# Substitutions in a nanobody modeled against a DUF3253 domain-containing protein

The target was a DUF3253 domain-containing protein from a Planctomycetota bacterium.

Target sequence: MEHESASNNDIRDEIFRLLMGMKPGESICPSDVARGFGSKWRQLMTHVREVVTDMARDGAIEVTLRGELIDVEEVDLESIRGPLRIRLAQKPSDSH

Starting nanobody, numbered sequentially rather than by an antibody scheme: EVQLVESGGGLVQAGGSLRLSCVASGIDLSTEIMAWYRQPPGNERDWVATIYREPSGYADSVKGRFTVSRDNAKNTLYLQMNSLEPEDTATYYCWDNYNQIWGQGTLVTVSS

Backbone model:
Amino acid sequence: MEHESASNNDIRDEIFRLLMGMKPGESICPSDVARGFGSKWRQLMTHVREVVTDMARDGAIEVTLRGELIDVEEVDLESIRGPLRIRLAQKPSDSH
Amino acid sequence: EVQLVESGGGLVQAGGSLRLSCVASGIDLSTEIMAWYRQPPGNERDWVATIYREPSGYADSVKGRFTVSRDNAKNTLYLQMNSLEPEDTATYYCWDNYNQIWGQGTLVTVSS
Repeated sequence: MEHESASNNDIRDEIFRLLMGMKPGESICPSDVARGFGSKWRQLMTHVREVVTDMARDGAIEVTLRGELIDVEEVDLESIRGPLRIRLAQKPSDSH
Repeated sequence: EVQLVESGGGLVQAGGSLRLSCVASGIDLSTEIMAWYRQPPGNERDWVATIYREPSGYADSVKGRFTVSRDNAKNTLYLQMNSLEPEDTATYYCWDNYNQIWGQGTLVTVSS
């Protein structure tokens, strides 16, 4: 399929396809998602990060940097330098 | 307390079908990331399938043969297994990803 623009739903579906195709707890990077749409994938990276942010806000996925959980309500993913990882969300442990 | 109880395992001939059930209590399955794993005799647990709301995913070895689904009214997760092979012989476990809780398992034996 030739890819020139992808909808938010197309990107969300690709994120789930990648993550659901591996066991829970395994991760991907945002570029893995973009590459699913063809050789011009770099043009999609901002759009991919926007969809990732929305999905993390909804509690479907988590974003990490060097193993540390990123709070997408406080940090803009576009401002982060370094290897972001995406995984299916886990319920945070309660502190008791 | 979250509890998961699997059922539906048994002995089936190769080529046959079987549907496993996992009844959940203490959680609402409709909003959870749920998975099936299996542990073949003498081996590690292997991931089989995951479901989250609408999307689902499968290990390569079961794609096209197994279908994960749920019935929200019964708070029950299902695994429909078709075209069973002897290599599918295992104890099958239901898994709640958020709470990281396993069920007790249900044994499936596929005879050649």

All structures and effects on binding described here were computed, and none was tested by experiment.

## Step 1: isoleucine 51 to leucine, tyrosine 52 to isoleucine, glycine 57 to aspartate and asparagine 97 to serine

With these substitutions, three in CDR2 and one in CDR3, predicted binding was weaker. Neither the variant nor the starting nanobody could be placed reliably on the target, so no contacts explained the difference. The starting design remained the running best.

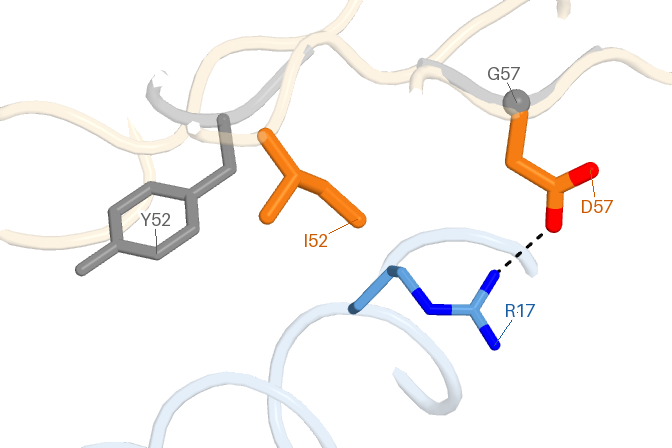
Tyrosine 52 to isoleucine and glycine 57 to aspartate with target Arg17, showing old side chains in gray, new ones in orange and the target in blue. Throughout, dashed lines are the polar contacts of just the one model drawn; the text follows the consensus of the predictions, so the two can differ.

## Step 2: tyrosine 52 to glutamine, tyrosine 58 to leucine, asparagine 97 to aspartate and glutamine 100 to arginine

This combination was predicted to be harmful. It removed two aromatic rings from CDR2 and added opposite charges to CDR3, but the binding position stayed uncertain and no single cause could be identified.

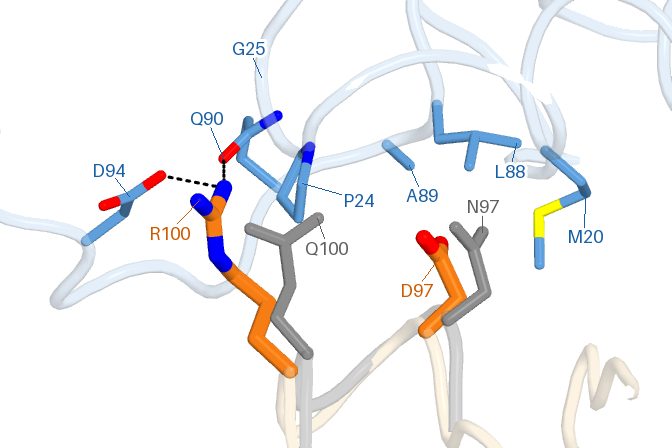
Asparagine 97 to aspartate and glutamine 100 to arginine, with target Pro24, Leu88 and Gln90.

## Step 3: glycine 57 to lysine

Changing glycine 57 to lysine weakened predicted binding. The long, positive side chain in CDR2 brought no dependable contacts with which to interpret the loss, and the starting design was kept.

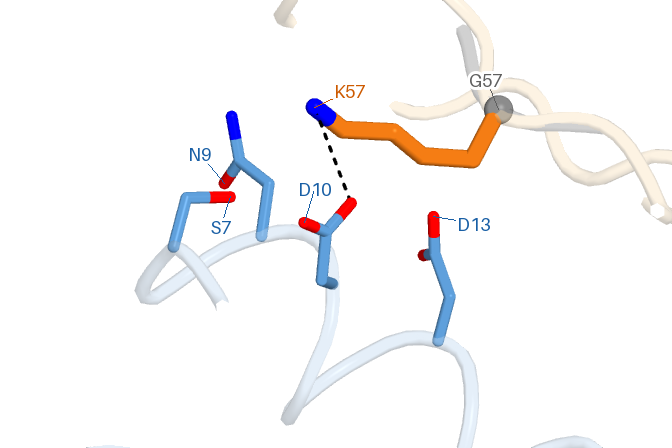
Glycine 57 to lysine, with target Asn9, Asp10 and Asp13.

## Step 4: isoleucine 33 to valine, proline 55 to histidine, tyrosine 58 to tryptophan and glutamine 100 to leucine

These substitutions, spread over all three CDRs, made predicted binding much stronger. The nanobody now took up a defined position. Val33 in CDR1 rested against target Leu88, and His55 in CDR2 lay against target Phe16 and Met20. Trp58 grazed the same methionine, while Leu100 in CDR3 met target Gln90.

Phe16, Met20 and Leu88 offered nonpolar surfaces, which a small aliphatic side chain and the face of a histidine ring could plausibly cover. Losing proline may also have freed the CDR2 backbone. The gain could not be divided among the four substitutions, and all were carried forward in the new running best.

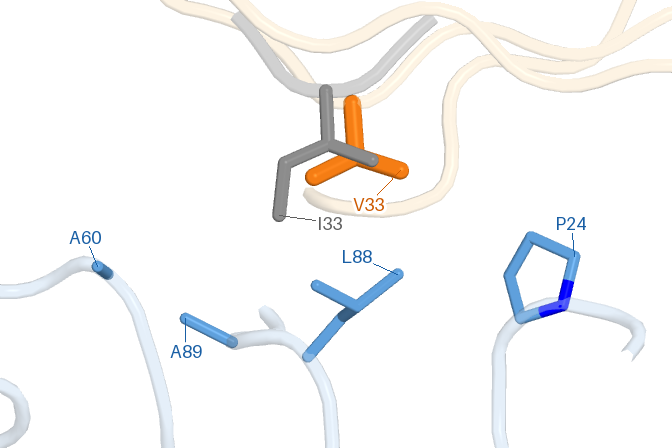
Isoleucine 33 to valine, with target Pro24, Ala60 and Leu88.

## Step 5: glycine 57 to asparagine

Predicted binding was much weaker after glycine 57 was changed to asparagine. The glycine had only brushed target Met20, yet its replacement left the whole placement in doubt. Glycine fits tight spaces and allows unusual backbone angles, so its value may have lain in shaping CDR2.

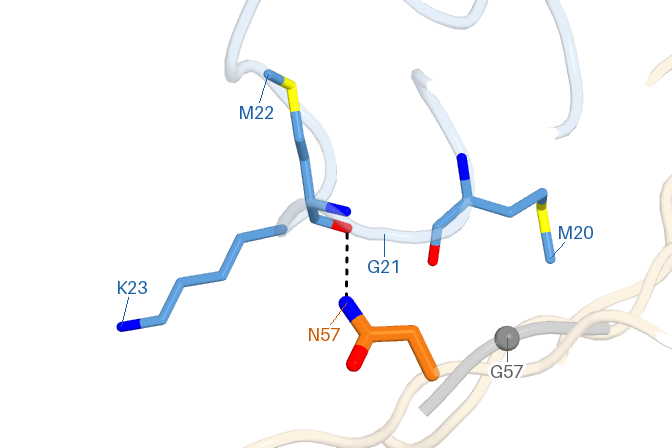
Glycine 57 to asparagine, with target Met20 through Lys23.

## Step 6: tyrosine 52 to asparagine, glycine 57 to histidine, asparagine 97 to aspartate and tyrosine 98 to leucine

Together these substitutions were predicted to be very harmful. In the running best, Tyr52 covered target Phe16, Met20 and Ala60. Asn97 lay against target Pro24 and hydrogen-bonded to target Gln90 and the backbone of Ala89. Tyr98 ran alongside target Gln90 and Lys91, forming a main-chain hydrogen bond with the latter.

The variant had no settled binding position. It disturbed both CDR2 and CDR3 and again removed Gly57, so the loss had several possible sources.

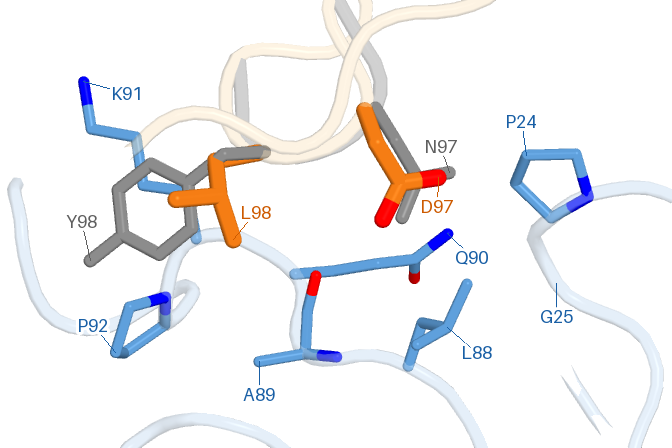
Asparagine 97 to aspartate and tyrosine 98 to leucine, with target Pro24 and Leu88 through Pro92.

## Step 7: isoleucine 51 to valine, tyrosine 52 to lysine, serine 56 to alanine and tyrosine 98 to tryptophan

Predicted binding fell sharply with this set, and the variant could not be positioned with confidence. Ile51 and Ser56 had made only slight contact with target Met20, whereas both tyrosines were closely engaged. A lysine charge would be expected to suit the nonpolar patch beneath position 52 poorly, although the other substitutions could also have contributed.

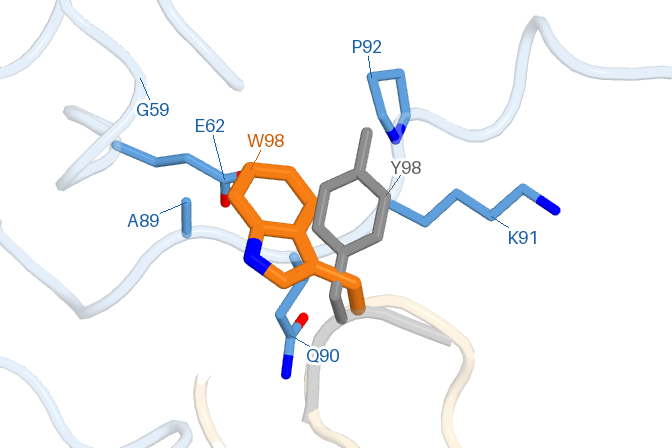
Tyrosine 98 to tryptophan, with target Ala89 through Pro92.

## Step 8: valine 33 to leucine

Valine 33 to leucine was predicted to be harmless, with no clear gain. The longer side chain kept the contact with target Leu88 and also reached target Pro24. In CDR3, however, Asn97 lost its contact with that proline and its hydrogen bond to target Gln90, and Tyr98 no longer rested against Gln90. The gain and losses apparently offset one another, and valine was retained.

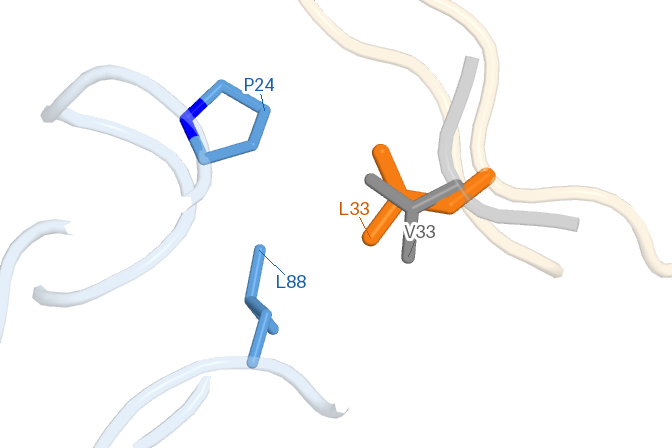
Valine 33 to leucine, with target Pro24 and Leu88.

## Step 9: asparagine 97 to phenylalanine

Replacing asparagine 97 with phenylalanine greatly weakened predicted binding and left no reliable arrangement of the complex. The small amide had fitted beside target Pro24 while hydrogen-bonding to target Ala89 and Gln90. A phenyl ring could not supply side-chain hydrogen bonds and may have been too bulky for that space.

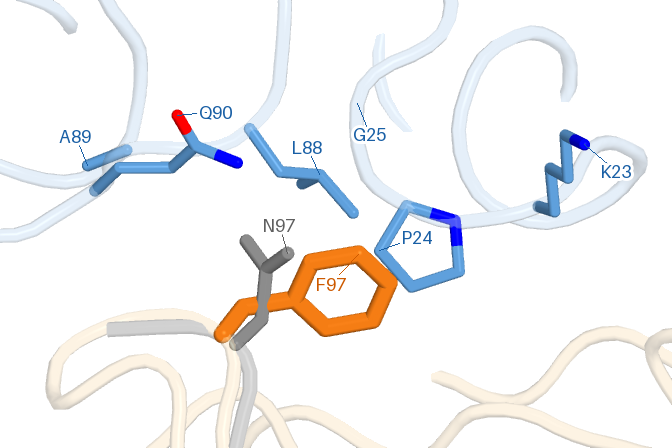
Asparagine 97 to phenylalanine, with target Pro24, Ala89 and Gln90.

## Step 10: serine 56 to leucine

Serine 56 to leucine was predicted to be strongly harmful. Serine had sat at the edge of target Met20, a seemingly suitable neighbor for leucine, but the variant had no well-defined placement. So light a contact did not explain the loss; the larger side chain may have disturbed the CDR2 loop.

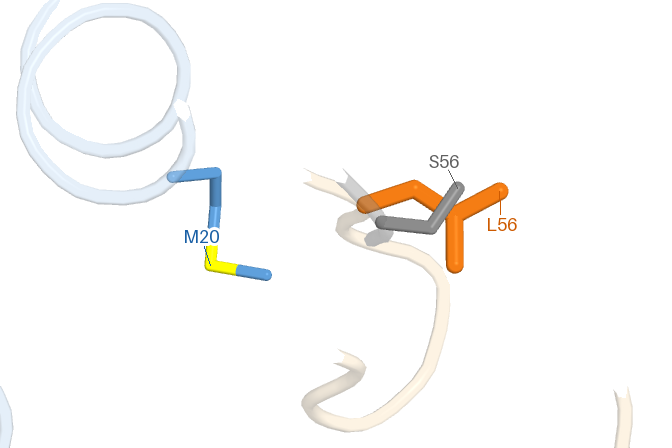
Serine 56 to leucine, with target Met20.

## Step 11: tyrosine 98 to phenylalanine

When tyrosine 98 became phenylalanine, predicted binding was far weaker and the binding position became uncertain. Only a hydroxyl group had been removed. Phenylalanine could in principle have kept both the packing against target Gln90 and Lys91 and the main-chain hydrogen bond, so these contacts did not account for the result. A polar group may have mattered at this CDR3 position.

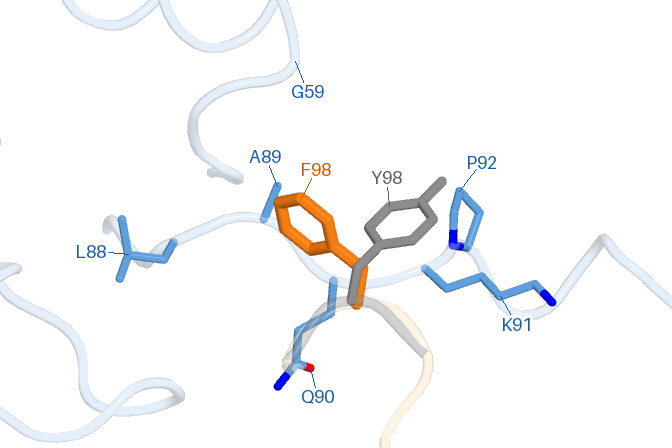
Tyrosine 98 to phenylalanine, with target Ala89 through Pro92.

## Step 12: tyrosine 52 to lysine, glycine 57 to glutamate, asparagine 97 to isoleucine and leucine 100 to methionine

This group made predicted binding much weaker, and the nanobody lost its defined position. Charges replaced the ring over target Phe16 and the glycine beside target Met20. In CDR3, the hydrogen-bonding amide of Asn97 disappeared and the side chain against target Gln90 at position 100 changed. The individual effects could not be separated.

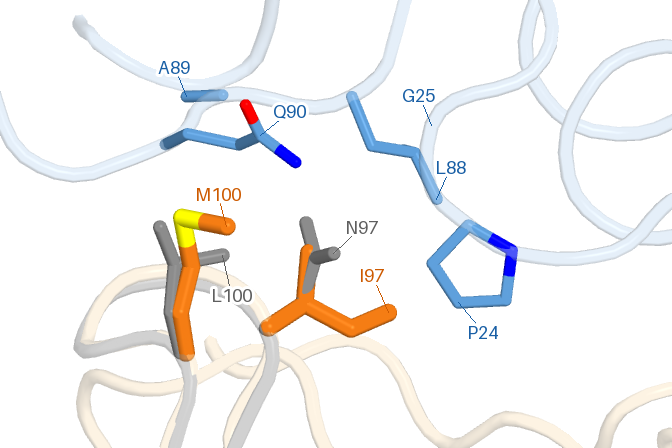
Asparagine 97 to isoleucine and leucine 100 to methionine, with target Pro24, Ala89 and Gln90.

## Step 13: tyrosine 52 to phenylalanine

Predicted binding was stronger with tyrosine 52 changed to phenylalanine. The new ring covered the same target residues, Phe16, Met20 and Ala60. Burying a hydroxyl without a hydrogen-bond partner is costly, so a purely hydrocarbon ring probably suited this nonpolar patch better. Phe52 joined the running best.

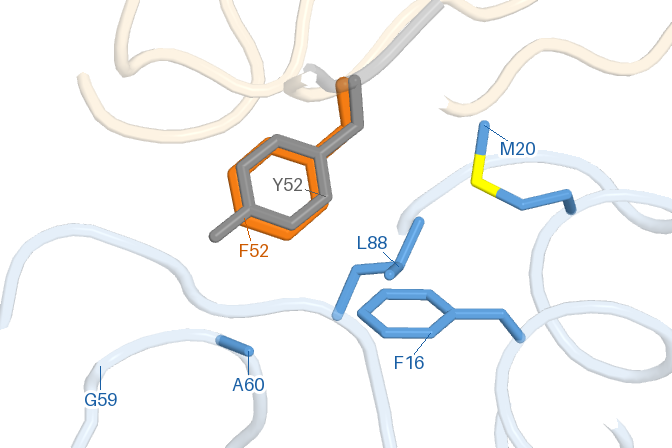
Tyrosine 52 to phenylalanine, with target Phe16, Met20 and Ala60.

## Step 14: glycine 57 to glutamate

On its own, glycine 57 to glutamate was predicted to be very harmful. A glancing contact with target Met20 again gave way to an uncertain placement. Positive, neutral and negative replacements had now each lowered predicted binding, which pointed to size or backbone geometry more than to charge.

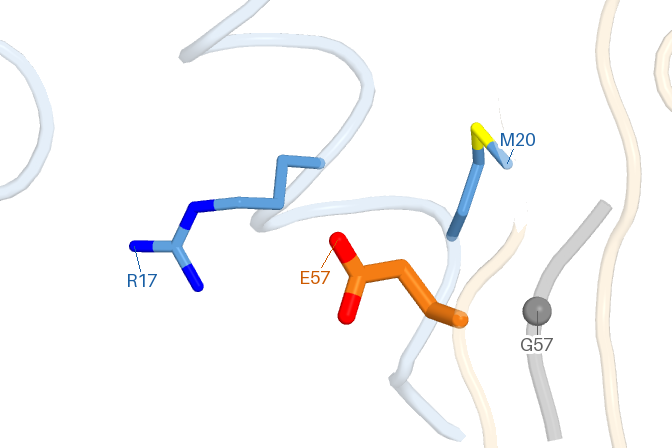
Glycine 57 to glutamate, with target Arg17 and Met20.

## Step 15: tyrosine 98 to leucine

Tyrosine 98 to leucine produced far weaker predicted binding. In the running best, the tyrosine lay along target Gln90, Lys91 and Pro92 and kept its main-chain bond to Lys91, whereas the variant could not be placed reliably. Like phenylalanine, leucine put a wholly nonpolar side chain beside this largely polar target loop, which may have been unfavorable.

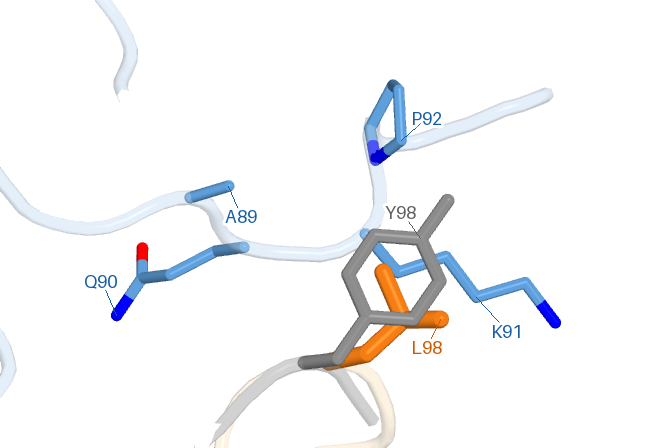
Tyrosine 98 to leucine, with target Ala89 through Pro92.

## Step 16: phenylalanine 52 to tyrosine, arginine 53 to lysine, serine 56 to valine and leucine 100 to phenylalanine

Predicted binding was much weaker with these four substitutions. Arg53 in CDR2 had formed a salt bridge with target Asp58, hydrogen-bonded to its backbone and rested against target Ala60. Lysine kept the charge but made no lasting contact, perhaps because its amine could not bridge side chain and backbone as the broad guanidinium group had.

Tyr52 still met target Phe16 and Ala60 but lost Met20. Val56 and Phe100, like their predecessors, only skimmed target Met20 and Gln90, respectively. The changes at 52 and 53 were the most visible explanations, although arginine's share was not isolated.

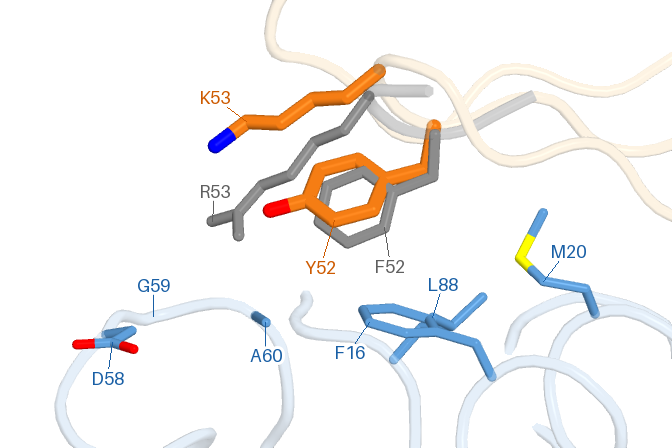
Phenylalanine 52 to tyrosine and arginine 53 to lysine, with target Phe16, Met20, Asp58 and Ala60.

## Step 17: tyrosine 98 to asparagine

Tyrosine 98 to asparagine was predicted to be helpful. The tyrosine's close packing against target Gln90, Lys91 and Pro92 and its main-chain hydrogen bond gave way to light contacts along target Ala89 through Ser93. These looser contacts did not themselves explain the gain. Since phenylalanine and leucine had both fared badly, the position appeared to favor polarity without needing a ring. Asn98 was carried into the running best.

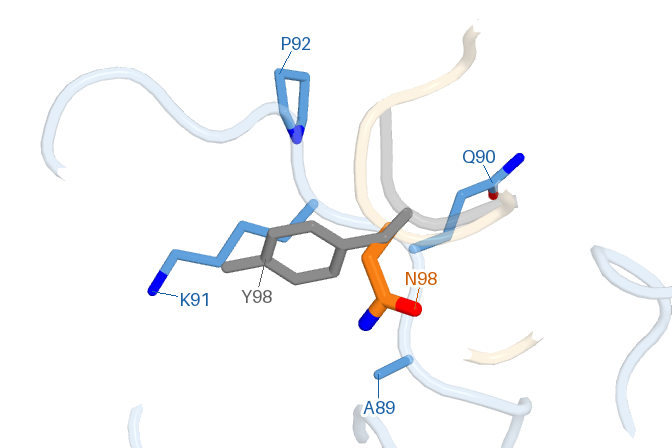
Tyrosine 98 to asparagine, with target Ala89 through Pro92.

## Step 18: valine 33 to isoleucine

Returning valine 33 to isoleucine weakened predicted binding. Both residues rested against target Leu88, so the contacts offered no explanation. Leucine had earlier been tolerated, which suggested that the shape of isoleucine mattered more than its added volume. Valine was kept.

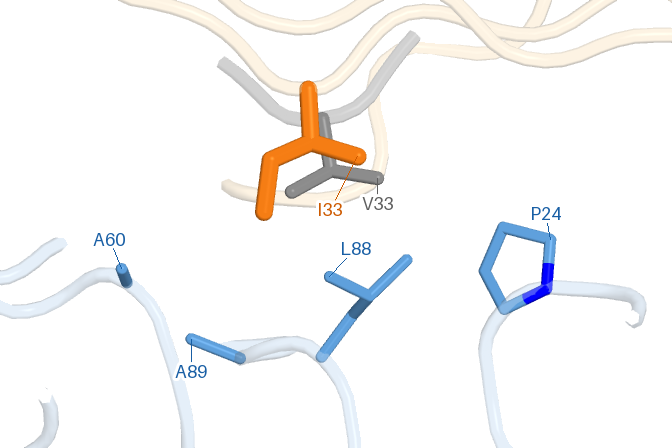
Valine 33 to isoleucine, with target Pro24, Ala60 and Leu88.

## Step 19: arginine 53 to tyrosine, asparagine 97 to leucine, asparagine 99 to histidine and leucine 100 to glutamine

This combination was predicted to be harmful. Tyr53 lost the arginine's salt bridge and hydrogen bond to target Asp58. Leu97 kept the packing against target Pro24 and Gln90 but not the bond to the Ala89 backbone, and His99 lost the bond that Asn99 had made to the backbone of target Ser93. Gln100 touched target Gln90 as lightly as leucine had.

New packing appeared between Phe52 and target Leu88, Trp95 and target Pro24, and Asn98 and target Gln90. It apparently did not compensate for the lost polar interactions.

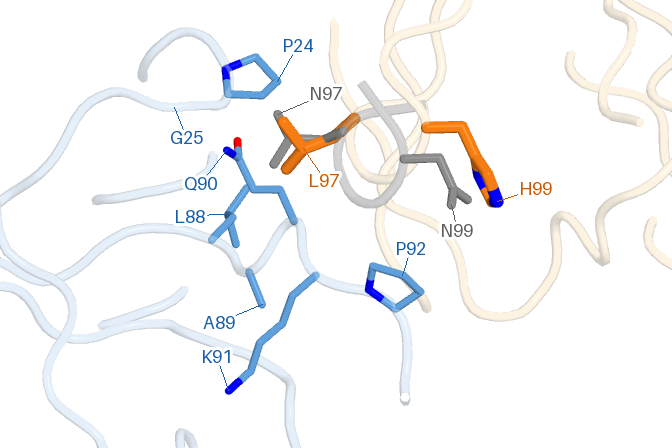
Asparagine 97 to leucine and asparagine 99 to histidine, with target Pro24 and Leu88 through Pro92.

## The resulting design

The best design overall was that of step 17, which differed from the start by Val33, Phe52, His55, Trp58, Asn98 and Leu100. Its predicted binding was much stronger than that of the starting nanobody, and its interface was modeled with moderate confidence.

Final sequence: EVQLVESGGGLVQAGGSLRLSCVASGIDLSTEVMAWYRQPPGNERDWVATIFREHSGWADSVKGRFTVSRDNAKNTLYLQMNSLEPEDTATYYCWDNNNLIWGQGTLVTVSS

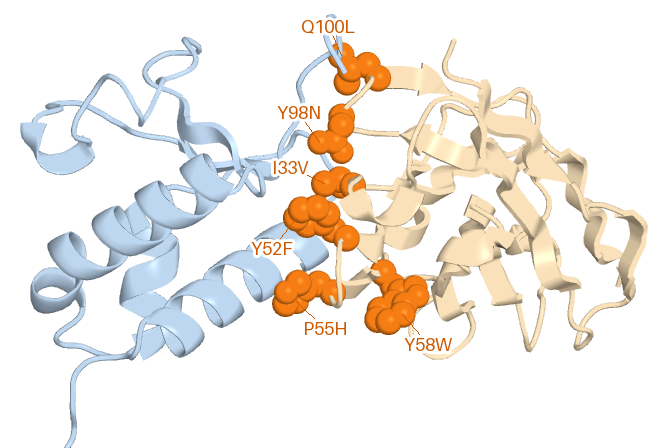
The final complex, with the target in pale blue, the nanobody in pale orange and side chains that differ from the start as orange spheres.

## What the predictions favored against this target

The predictions favored nonpolar cover for the patch formed by target Phe16, Met20 and Ala60. Binder Phe52 spanned it and was preferred to tyrosine, with His55 against Phe16 and Met20 and Thr50 against Met20. Target Leu88 was served by a compact aliphatic residue at binder position 33, preferably valine. Framework Trp47, which was never varied, lay along target Gly21 through Pro24.

Polar side chains anchored the rest of the modeled interface. Binder Arg53 paired with target Asp58, Asn97 bonded to the backbone of target Ala89 while resting against Pro24 and Gln90, and Asn99 bonded to the backbone of target Ser93. The evidence for Arg53 and Asn99 came only from their contacts and from combined substitutions. Between the two asparagines, position 98 did best as a small polar residue.

The predictions argued against replacing binder Gly57, and against leucine at 56, isoleucine at 33, phenylalanine at 97, and phenylalanine or leucine at 98. Overall, they favored hydrophobic side chains over the target's nonpolar patch, small residues at CDR2 positions 56 and 57, and polar side chains along the target loop from Ala89 to Ser93.